# A helical minibinder against a Nocardioides pyridoxamine 5'-phosphate oxidase

The chemical problem at this site was to cover nonpolar side chains without leaving the polar groups among them stranded. On this pyridoxamine 5'-phosphate oxidase from Nocardioides, loops mixed tryptophan and proline with serine and threonine hydroxyls, and the neighboring helices carried charges. All structures and binding effects described here were predicted by computation, and none was measured in an experiment.

Target sequence: MLHHRDLSPDECLAHLREAEVGRMAVSTPGGPHIVPLTYVLHDGRVVVRTSPWSIVGTHAREGLVAFEVDALDVASRSGWSVVVRGRGEFVTDPARLAAVRECWPVPWAAGTRTLVVALPTTDVTGRTFGASSIAHSA

Starting binder, 79 residues: QEEEEELDIERVKRLFQENLRTIRALAREAGGSSEDSLREMIKELLEEFKKRHPNADPKILNELEDMAKEFLKEVEEQQ

Structure prediction before any mutation:
Amino acid sequence: MLHHRDLSPDECLAHLREAEVGRMAVSTPGGPHIVPLTYVLHDGRVVVRTSPWSIVGTHAREGLVAFEVDALDVASRSGWSVVVRGRGEFVTDPARLAAVRECWPVPWAAGTRTLVVALPTTDVTGRTFGASSIAHSA
Amino acid sequence: QEEEEELDIERVKRLFQENLRTIRALAREAGGSSEDSLREMIKELLEEFKKRHPNADPKILNELEDMAKEFLKEVEEQQ
């Protein structure tokens, strides 16, 4: 049977470094929205690019948001999920923008995704499931 | 509670003004004439605003356009 356990913060961060796509949940006066986004983990923050006119651009600083990343393998019945909660911050400093651009996982294309939003990972939780590994001897 | 609706228009303007500064930095990194890239990025943002908010008060778009023109003038004057 599948085994479930909570991930430590370090395990959560390791998984966040391995993936490139997640989903941001934001609250709006019209209700909740979930938006898929490419991201990078940089300097302890989840960083995304979006349009200033998008749901995320408009609402990410207006309240708490959540960002979720997962990987699921149906064949092995294993996977993990990580959720970061917090308040978004805009990255506006040119030096910080350049640093984020250097580690961006895909080409930094021109276009309307000109708003860079960072979410601190100080509130991170996660779970894993699948075939158990043998625990280390104490 | 959030500052309701009194500043929705003002929030849009502040967001755009802040984003103009980041757009300038991003245009320099795009690898071409930074000024031409900056103009194209701003044009695309204003077209996106029109698409997303077709029923918005026309004065809002006019103000965004004026902000963009003033910003581009400042960029040219800093050459």

Helices 1 and 2 of the binder made most of the contact, and Leu64 reached in from helix 3. Each mutant was built on and compared with the working design, meaning the best one found up to that point.

## Around the target's Trp53

The first mutant had tyrosine in place of Arg52, a helix 2 residue that lay against the target's Trp53 and Ser54. With the starting binder as the baseline, the change raised predicted affinity. Tyrosine kept both partners, and its flat ring probably offered the indole a broader, less flexible surface than arginine had. This mutant became the working design.

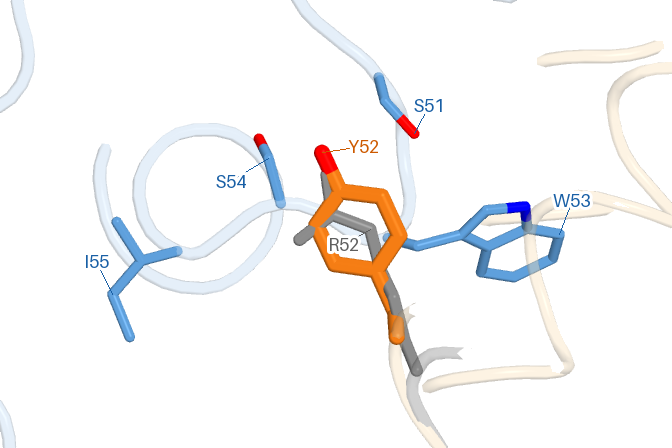
Tyrosine in place of Arg52 near the target's Ser51, Trp53, Ser54 and Ile55, with the old side chain gray, the new one orange and target residues blue. Here and below, any dashes link polar atoms that lie close in one sampled model; the text goes by what most predictions agree on, which may be fewer bonds.

Next came glutamate in place of Val12 on helix 1 and tryptophan in place of Phe49 on helix 2. Valine had grazed the target's Trp53, and phenylalanine had rested against it. Carrying both changes, the binder was predicted to bind far worse, and no reliable complex emerged. A charge beside the indole or an oversized ring could each have been responsible.

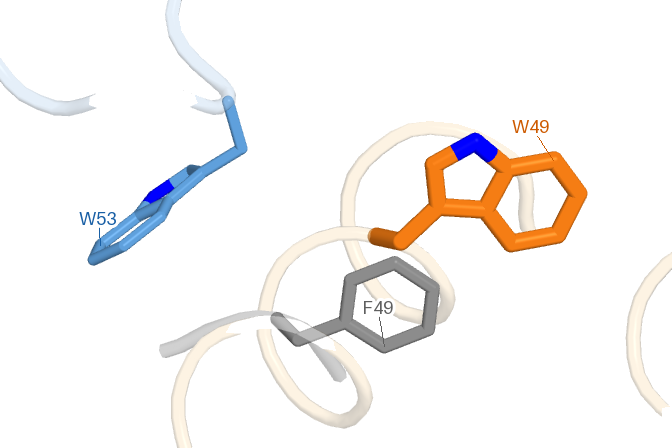
Tryptophan in place of Phe49 beside the target's Trp53.

Glutamine was tried in place of Tyr52, which covered the target's Trp53 and Ser54. With this change, modelled binding weakened sharply. Glutamine only brushed Trp53, and the binder's Glu48 lost its hydrogen bond to the target's Ser51. New contacts elsewhere, including a salt bridge from binder Glu29 to target Arg101, apparently could not replace the ring's coverage.

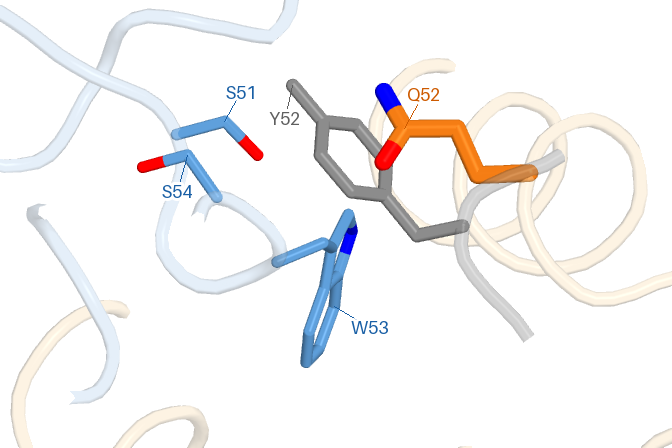
Glutamine in place of Tyr52 near the target's Ser51, Trp53 and Ser54.

## Along helices 1 and 2

Methionine in place of Glu29 on helix 1 was paired with phenylalanine in place of Leu45 on helix 2. Glutamate had touched the target's Ala98, while leucine sat against Pro52 and Thr112 and made a backbone hydrogen bond with Trp53. The result was likely a much poorer binder, with no dependable placement on the target. Phenylalanine may have crowded the loops, though this mutant could not separate the changes.

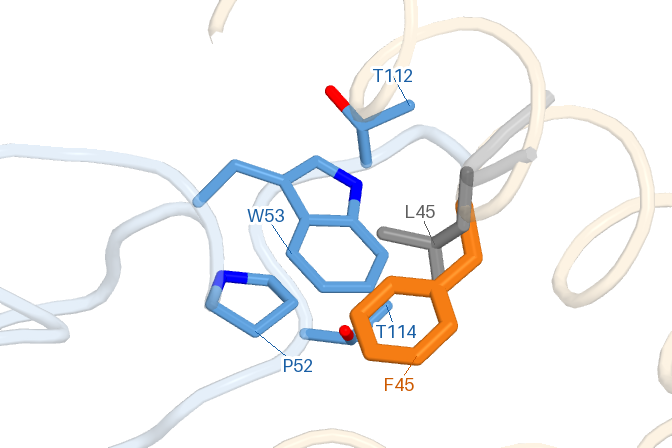
Phenylalanine in place of Leu45, overlaid on the earlier pose, near the target's Pro52, Trp53, Thr112 and Thr114.

Another mutant put aspartate in place of both Asn19 and Phe49. The asparagine, on helix 1, had hydrogen-bonded to the target's Thr114, including its backbone, and touched Pro52 and Leu115; the phenylalanine had met Trp53. Affinity was expected to fall steeply, and the binder found no convincing position. Burying either carboxylate could be costly, and aspartate also lacks asparagine's side-chain hydrogen bond donor.

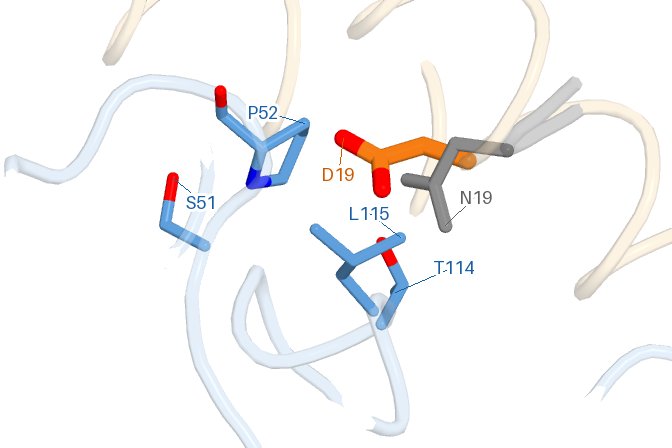
Aspartate in place of Asn19, overlaid on the earlier pose, near the target's Ser51, Pro52, Thr114 and Leu115.

Tyrosine went in place of Glu44, a helix 2 residue in faint contact with the target's Gly111 and Thr112. Relative to the working design, this lowered predicted affinity. The ring settled on Gly111, but binder Glu48 lost its hydrogen bond to Thr112 and its contact with Trp53, and binder Asn19 parted from Leu115. The added bulk seemed to disturb more than it contributed.

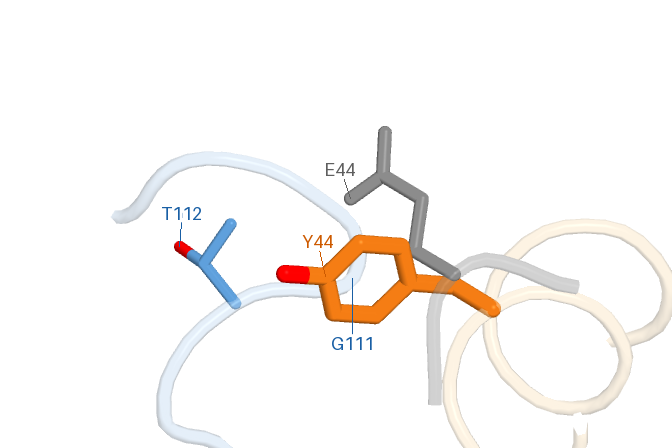
Tyrosine in place of Glu44 beside the target's Gly111 and Thr112.

Glutamate in place of Ala30, which just reached the target's Arg101 from helix 1, accompanied isoleucine in place of Tyr52, the partner of Trp53 and Ser54. With both, the binder bound worse in the model. Glutamate remained marginal, and isoleucine merely grazed Trp53. Lost coverage was the plausible cause, as with glutamine, although the isoleucine was not tested alone.

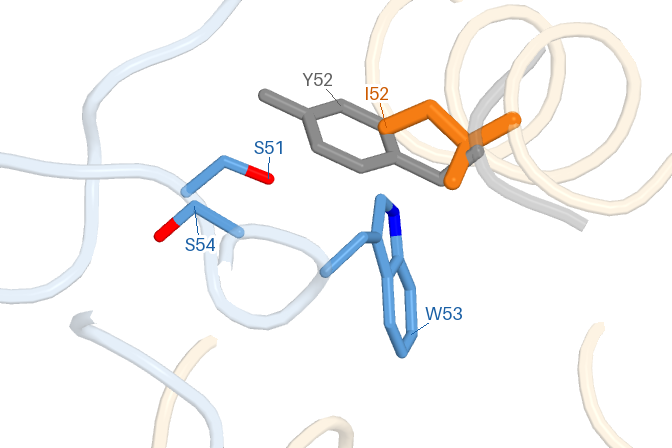
Isoleucine in place of Tyr52 near the target's Ser51, Trp53 and Ser54.

Valine was placed alone in place of Asn19, removing the amide that bonded to the target's Thr114 beside Pro52 and Leu115. Computed binding weakened. Valine retained only Pro52, while binder Ile23 left Thr114 and binder Glu48 lost its bond to Thr112. The position appeared to need a neutral polar group able to pair with the threonine.

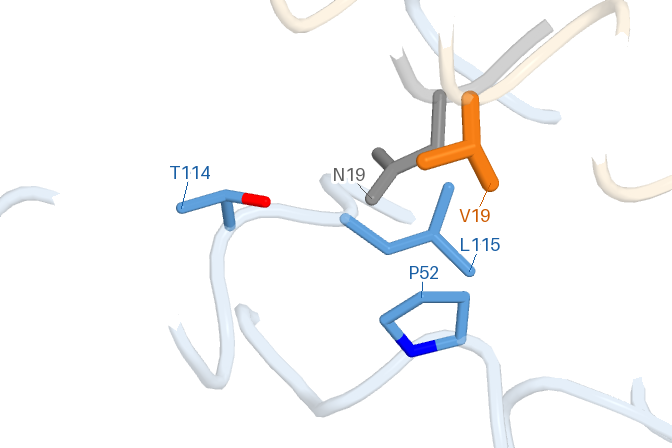
Valine in place of Asn19 near the target's Pro52, Thr114 and Leu115.

Histidine in place of Arg11 came with leucine in place of Phe49, the neighbor of the target's Trp53. From helix 1, arginine had bonded to the target's Thr58 backbone and leaned on Glu62. This was likely a poorer binder than the working design. The new residues kept those contacts, which left the loss unexplained. A smaller surface at position 49 or reduced charge at position 11 might have mattered.

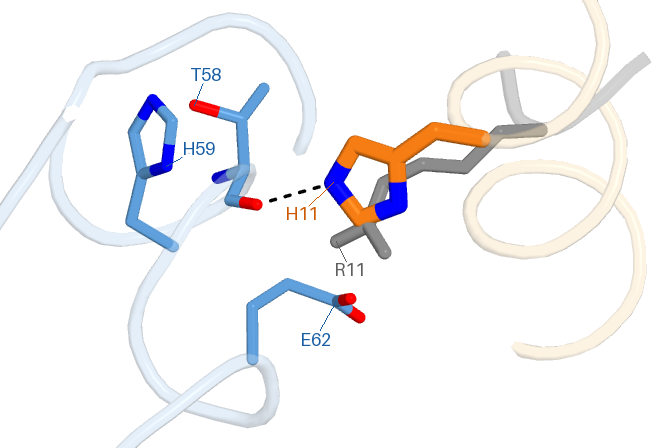
Histidine in place of Arg11 near the target's Thr58, His59 and Glu62.

## The N-terminal loop and the flanks of the site

Asparagine went in place of Glu5, which touched the target's Pro29 and hydrogen-bonded to His59 from the binder's N-terminal loop. Affinity was expected to stay put. Asparagine made no lasting contact, suggesting that the glutamate's interactions had been worth little, as is common for mobile, exposed residues.

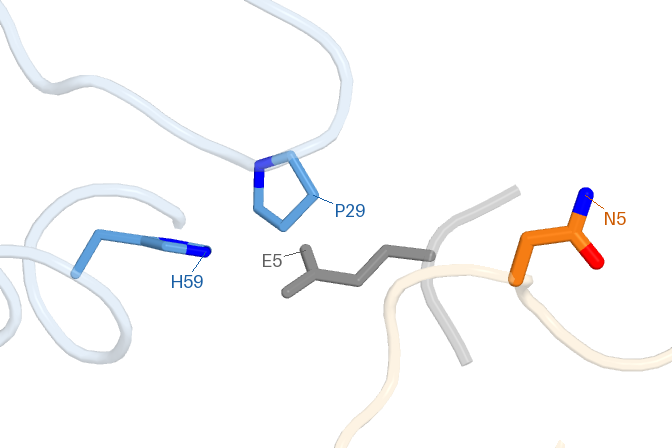
Asparagine in place of Glu5 near the target's Pro29 and His59.

Lysine in place of Glu29, next to the target's Ala98, was combined with methionine in place of Phe49, next to Trp53. Against the working design, the pair greatly lowered predicted affinity and gave no trustworthy complex. Lysine may have been repelled by the target's Arg101, or flexible methionine may have supported the indole poorly. Every replacement of Phe49 had now fared worse, but always alongside another change.

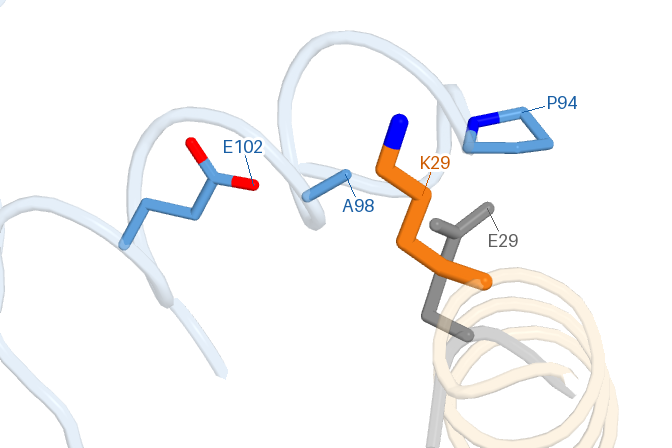
Lysine in place of Glu29 near the target's Pro94, Ala98 and Glu102.

Methionine in place of Glu29, the Ala98 contact, returned with aspartate in place of Glu48. On helix 2, Glu48 had hydrogen-bonded to the target's Ser51 and Thr112 and lain against Trp53. Carrying these changes, the binder was predicted to bind far better, and it became the working design.

Methionine spread over the target's Leu97, Ala98 and Arg101, with a backbone hydrogen bond to Arg101. Aspartate kept only Thr112, hydrogen bond included. Binder Tyr52 gained the target's Ser51, and binder Glu18 left Phe90. Methionine plausibly suited the nonpolar helix face, while the shorter acid may have eased crowding, but neither could be credited alone. The result did point to Phe45 as the likelier liability in the earlier Met29 mutant.

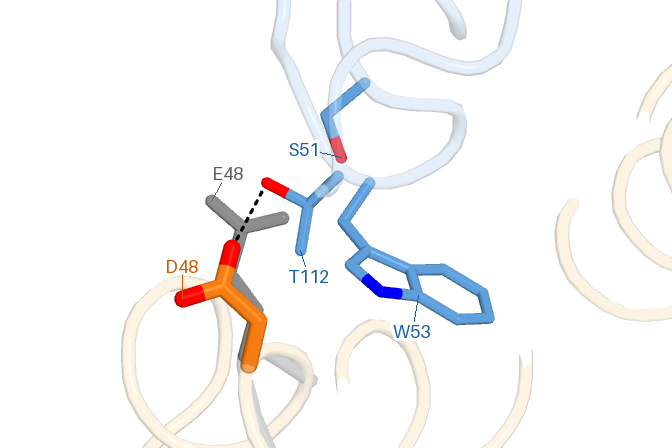
Aspartate in place of Glu48 near the target's Ser51, Trp53 and Thr112.

Histidine in place of Glu5, now barely reaching the target's Pro29, was paired with isoleucine in place of Ala25, which met Pro94 from helix 1. Modelled binding held steady. Histidine had no stable partner, and isoleucine added Leu97 to the Pro94 contact. Extra nonpolar surface at this edge brought no evident benefit.

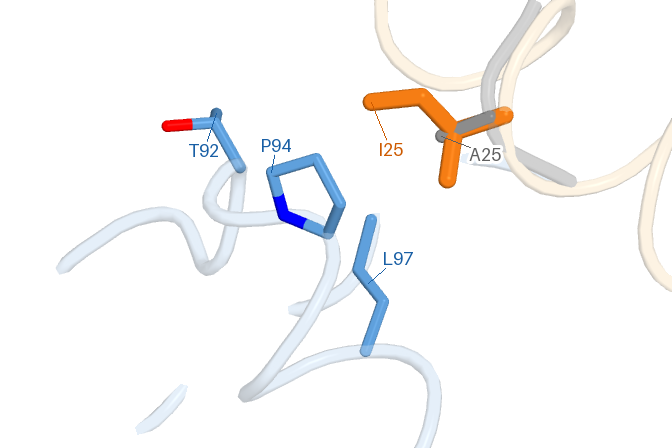
Isoleucine in place of Ala25 near the target's Thr92, Pro94 and Leu97.

Lysine was tried in place of Glu2, an N-terminal residue with no persistent target contact. The mutant was likely on par with the working design. Lysine stayed clear too, presumably too remote for the charge reversal to matter. A hydrogen bond appeared between the binder's His53 and the backbone of the target's Trp53, without apparent gain.

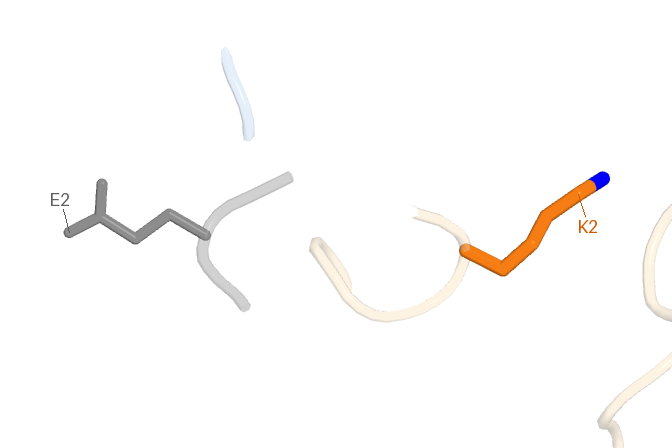
Lysine in place of Glu2, with the old binder overlaid on the new pose and no target residue close enough to draw.

Histidine in place of Glu5, at the fringe of the target's Pro29, was then joined by lysine in place of Arg11, the partner of Thr58 and Glu62. Affinity was expected to remain about the same. Histidine brushed the target's Gly30, and lysine formed a salt bridge with Glu62 but lost the Thr58 bond, perhaps an even exchange.

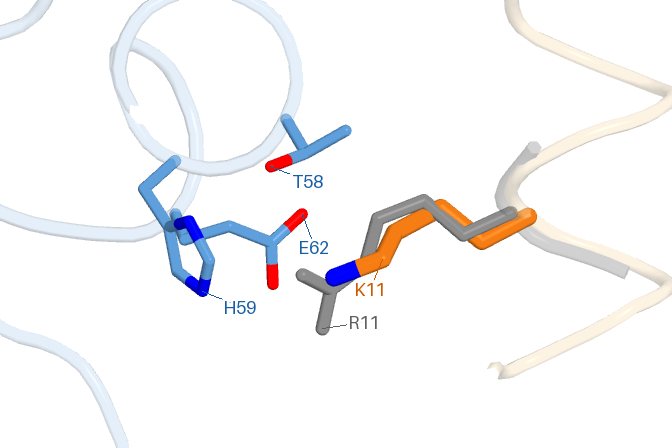
Lysine in place of Arg11 near the target's Thr58, His59 and Glu62.

The same histidine in place of Glu5 was combined with glutamate in place of Ala30. The old residues had only skimmed the target's Pro29 and Arg101, respectively. The pair kept predicted affinity at the working design's level. Histidine made no steady contact, while glutamate formed a salt bridge with Arg101. An exposed ion pair competes with water, which may explain the lack of gain.

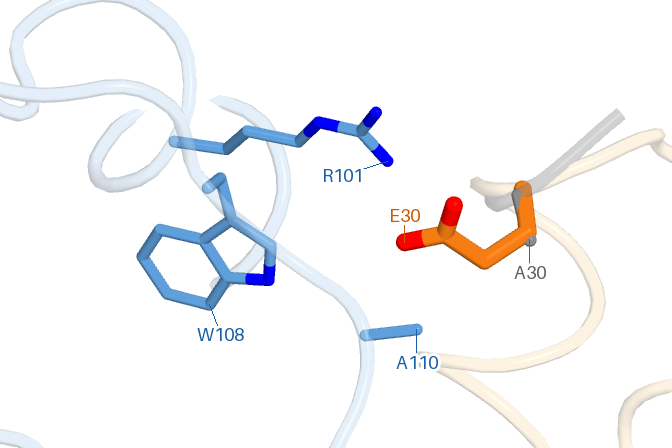
Glutamate in place of Ala30 near the target's Arg101, Trp108 and Ala110.

## The target-facing side of helix 1

Methionine in place of Asn19, the hydrogen-bonding partner of the target's Thr114, came with glutamate in place of Ala30, near Arg101. So changed, the binder was predicted to bind worse. Methionine still touched Pro52, Thr114 and Leu115 but lost the hydrogen bonds, and glutamate lay against Ala109. The binder's Asp48 switched its bond from Thr112 to Ser51. Since Glu30 had just been tolerated, the missing amide was the likelier cause, in line with the valine mutant.

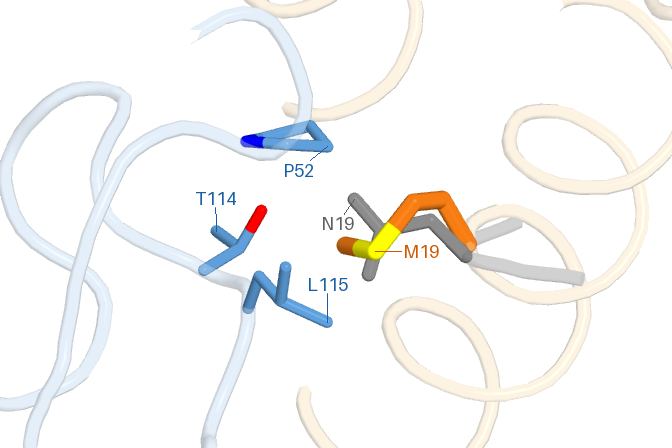
Methionine in place of Asn19 near the target's Pro52, Thr114 and Leu115.

Lysine was tested alone in place of Arg11, which bonded to the target's Thr58 backbone and touched Glu62. Computed binding was essentially unchanged. This time lysine kept the Thr58 bond and rested on that residue instead of Glu62. Either long, positive side chain seemed adequate.

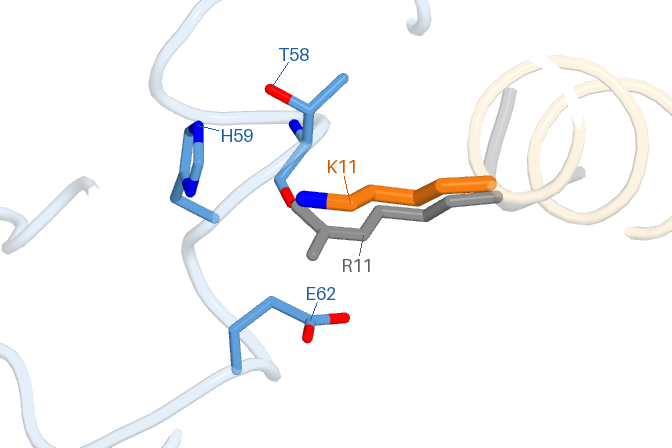
Lysine alone in place of Arg11 near the target's Thr58, His59 and Glu62.

Glutamine in place of Leu15 was paired with aspartate in place of Glu44. Leucine had nestled among the target's Pro52, Thr58, Phe90 and Leu115, whereas glutamate only skirted Gly111 and Thr112. This was likely a far poorer binder, and its position on the target was unresolved. An amide in that largely nonpolar pocket was the more probable cause, although the aspartate could not be excluded.

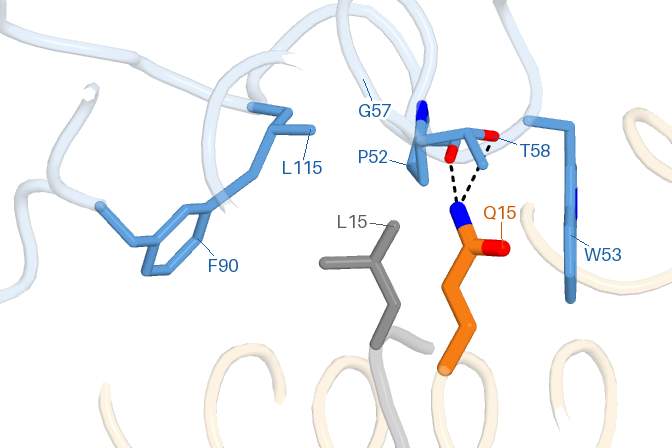
Glutamine in place of Leu15 among the target's Pro52, Trp53, Gly57, Thr58, Phe90 and Leu115.

## What the target favored

The best design carried methionine in place of Glu29, aspartate in place of Glu48 and tyrosine in place of Arg52. It was predicted to bind far better than the starting binder, with a confidently modelled interface.

Final sequence: QEEEEELDIERVKRLFQENLRTIRALARMAGGSSEDSLREMIKELLEDFKKYHPNADPKILNELEDMAKEFLKEVEEQQ

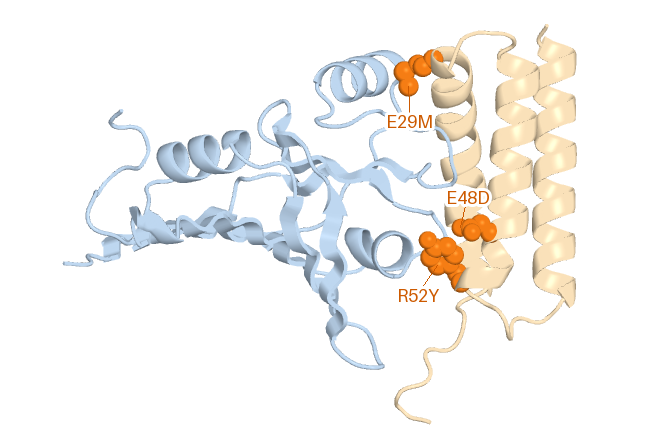
The final complex, with the target pale blue, the binder pale orange and side chains that differ from the start as orange spheres.

The predictions favored surrounding the target's Trp53 with nonpolar surface, supplied by the binder's Val12, Phe16, Leu45, Phe49, Tyr52 and Leu64. Tyrosine was the preferred side chain at position 52. Keeping Leu45, Phe49 and the pocket-filling Leu15 also appeared prudent, though that evidence came only from paired changes.

Polar groups were favored where they had specific partners: the neutral amide of Asn19 at the target's Thr114, and arginine or lysine at binder position 11 near Thr58 and Glu62. Met29, against the target's Leu97, Ala98 and Arg101, and Asp48, bonded to Thr112, were favored as a pair.

The predictions argued against nonpolar replacements for Asn19, glutamine or isoleucine at position 52, a bulky ring at position 44 and, less certainly, new charges or polar groups among the nonpolar contacts. Changes in the N-terminal loop and extra contacts at the rim offered no expected gain.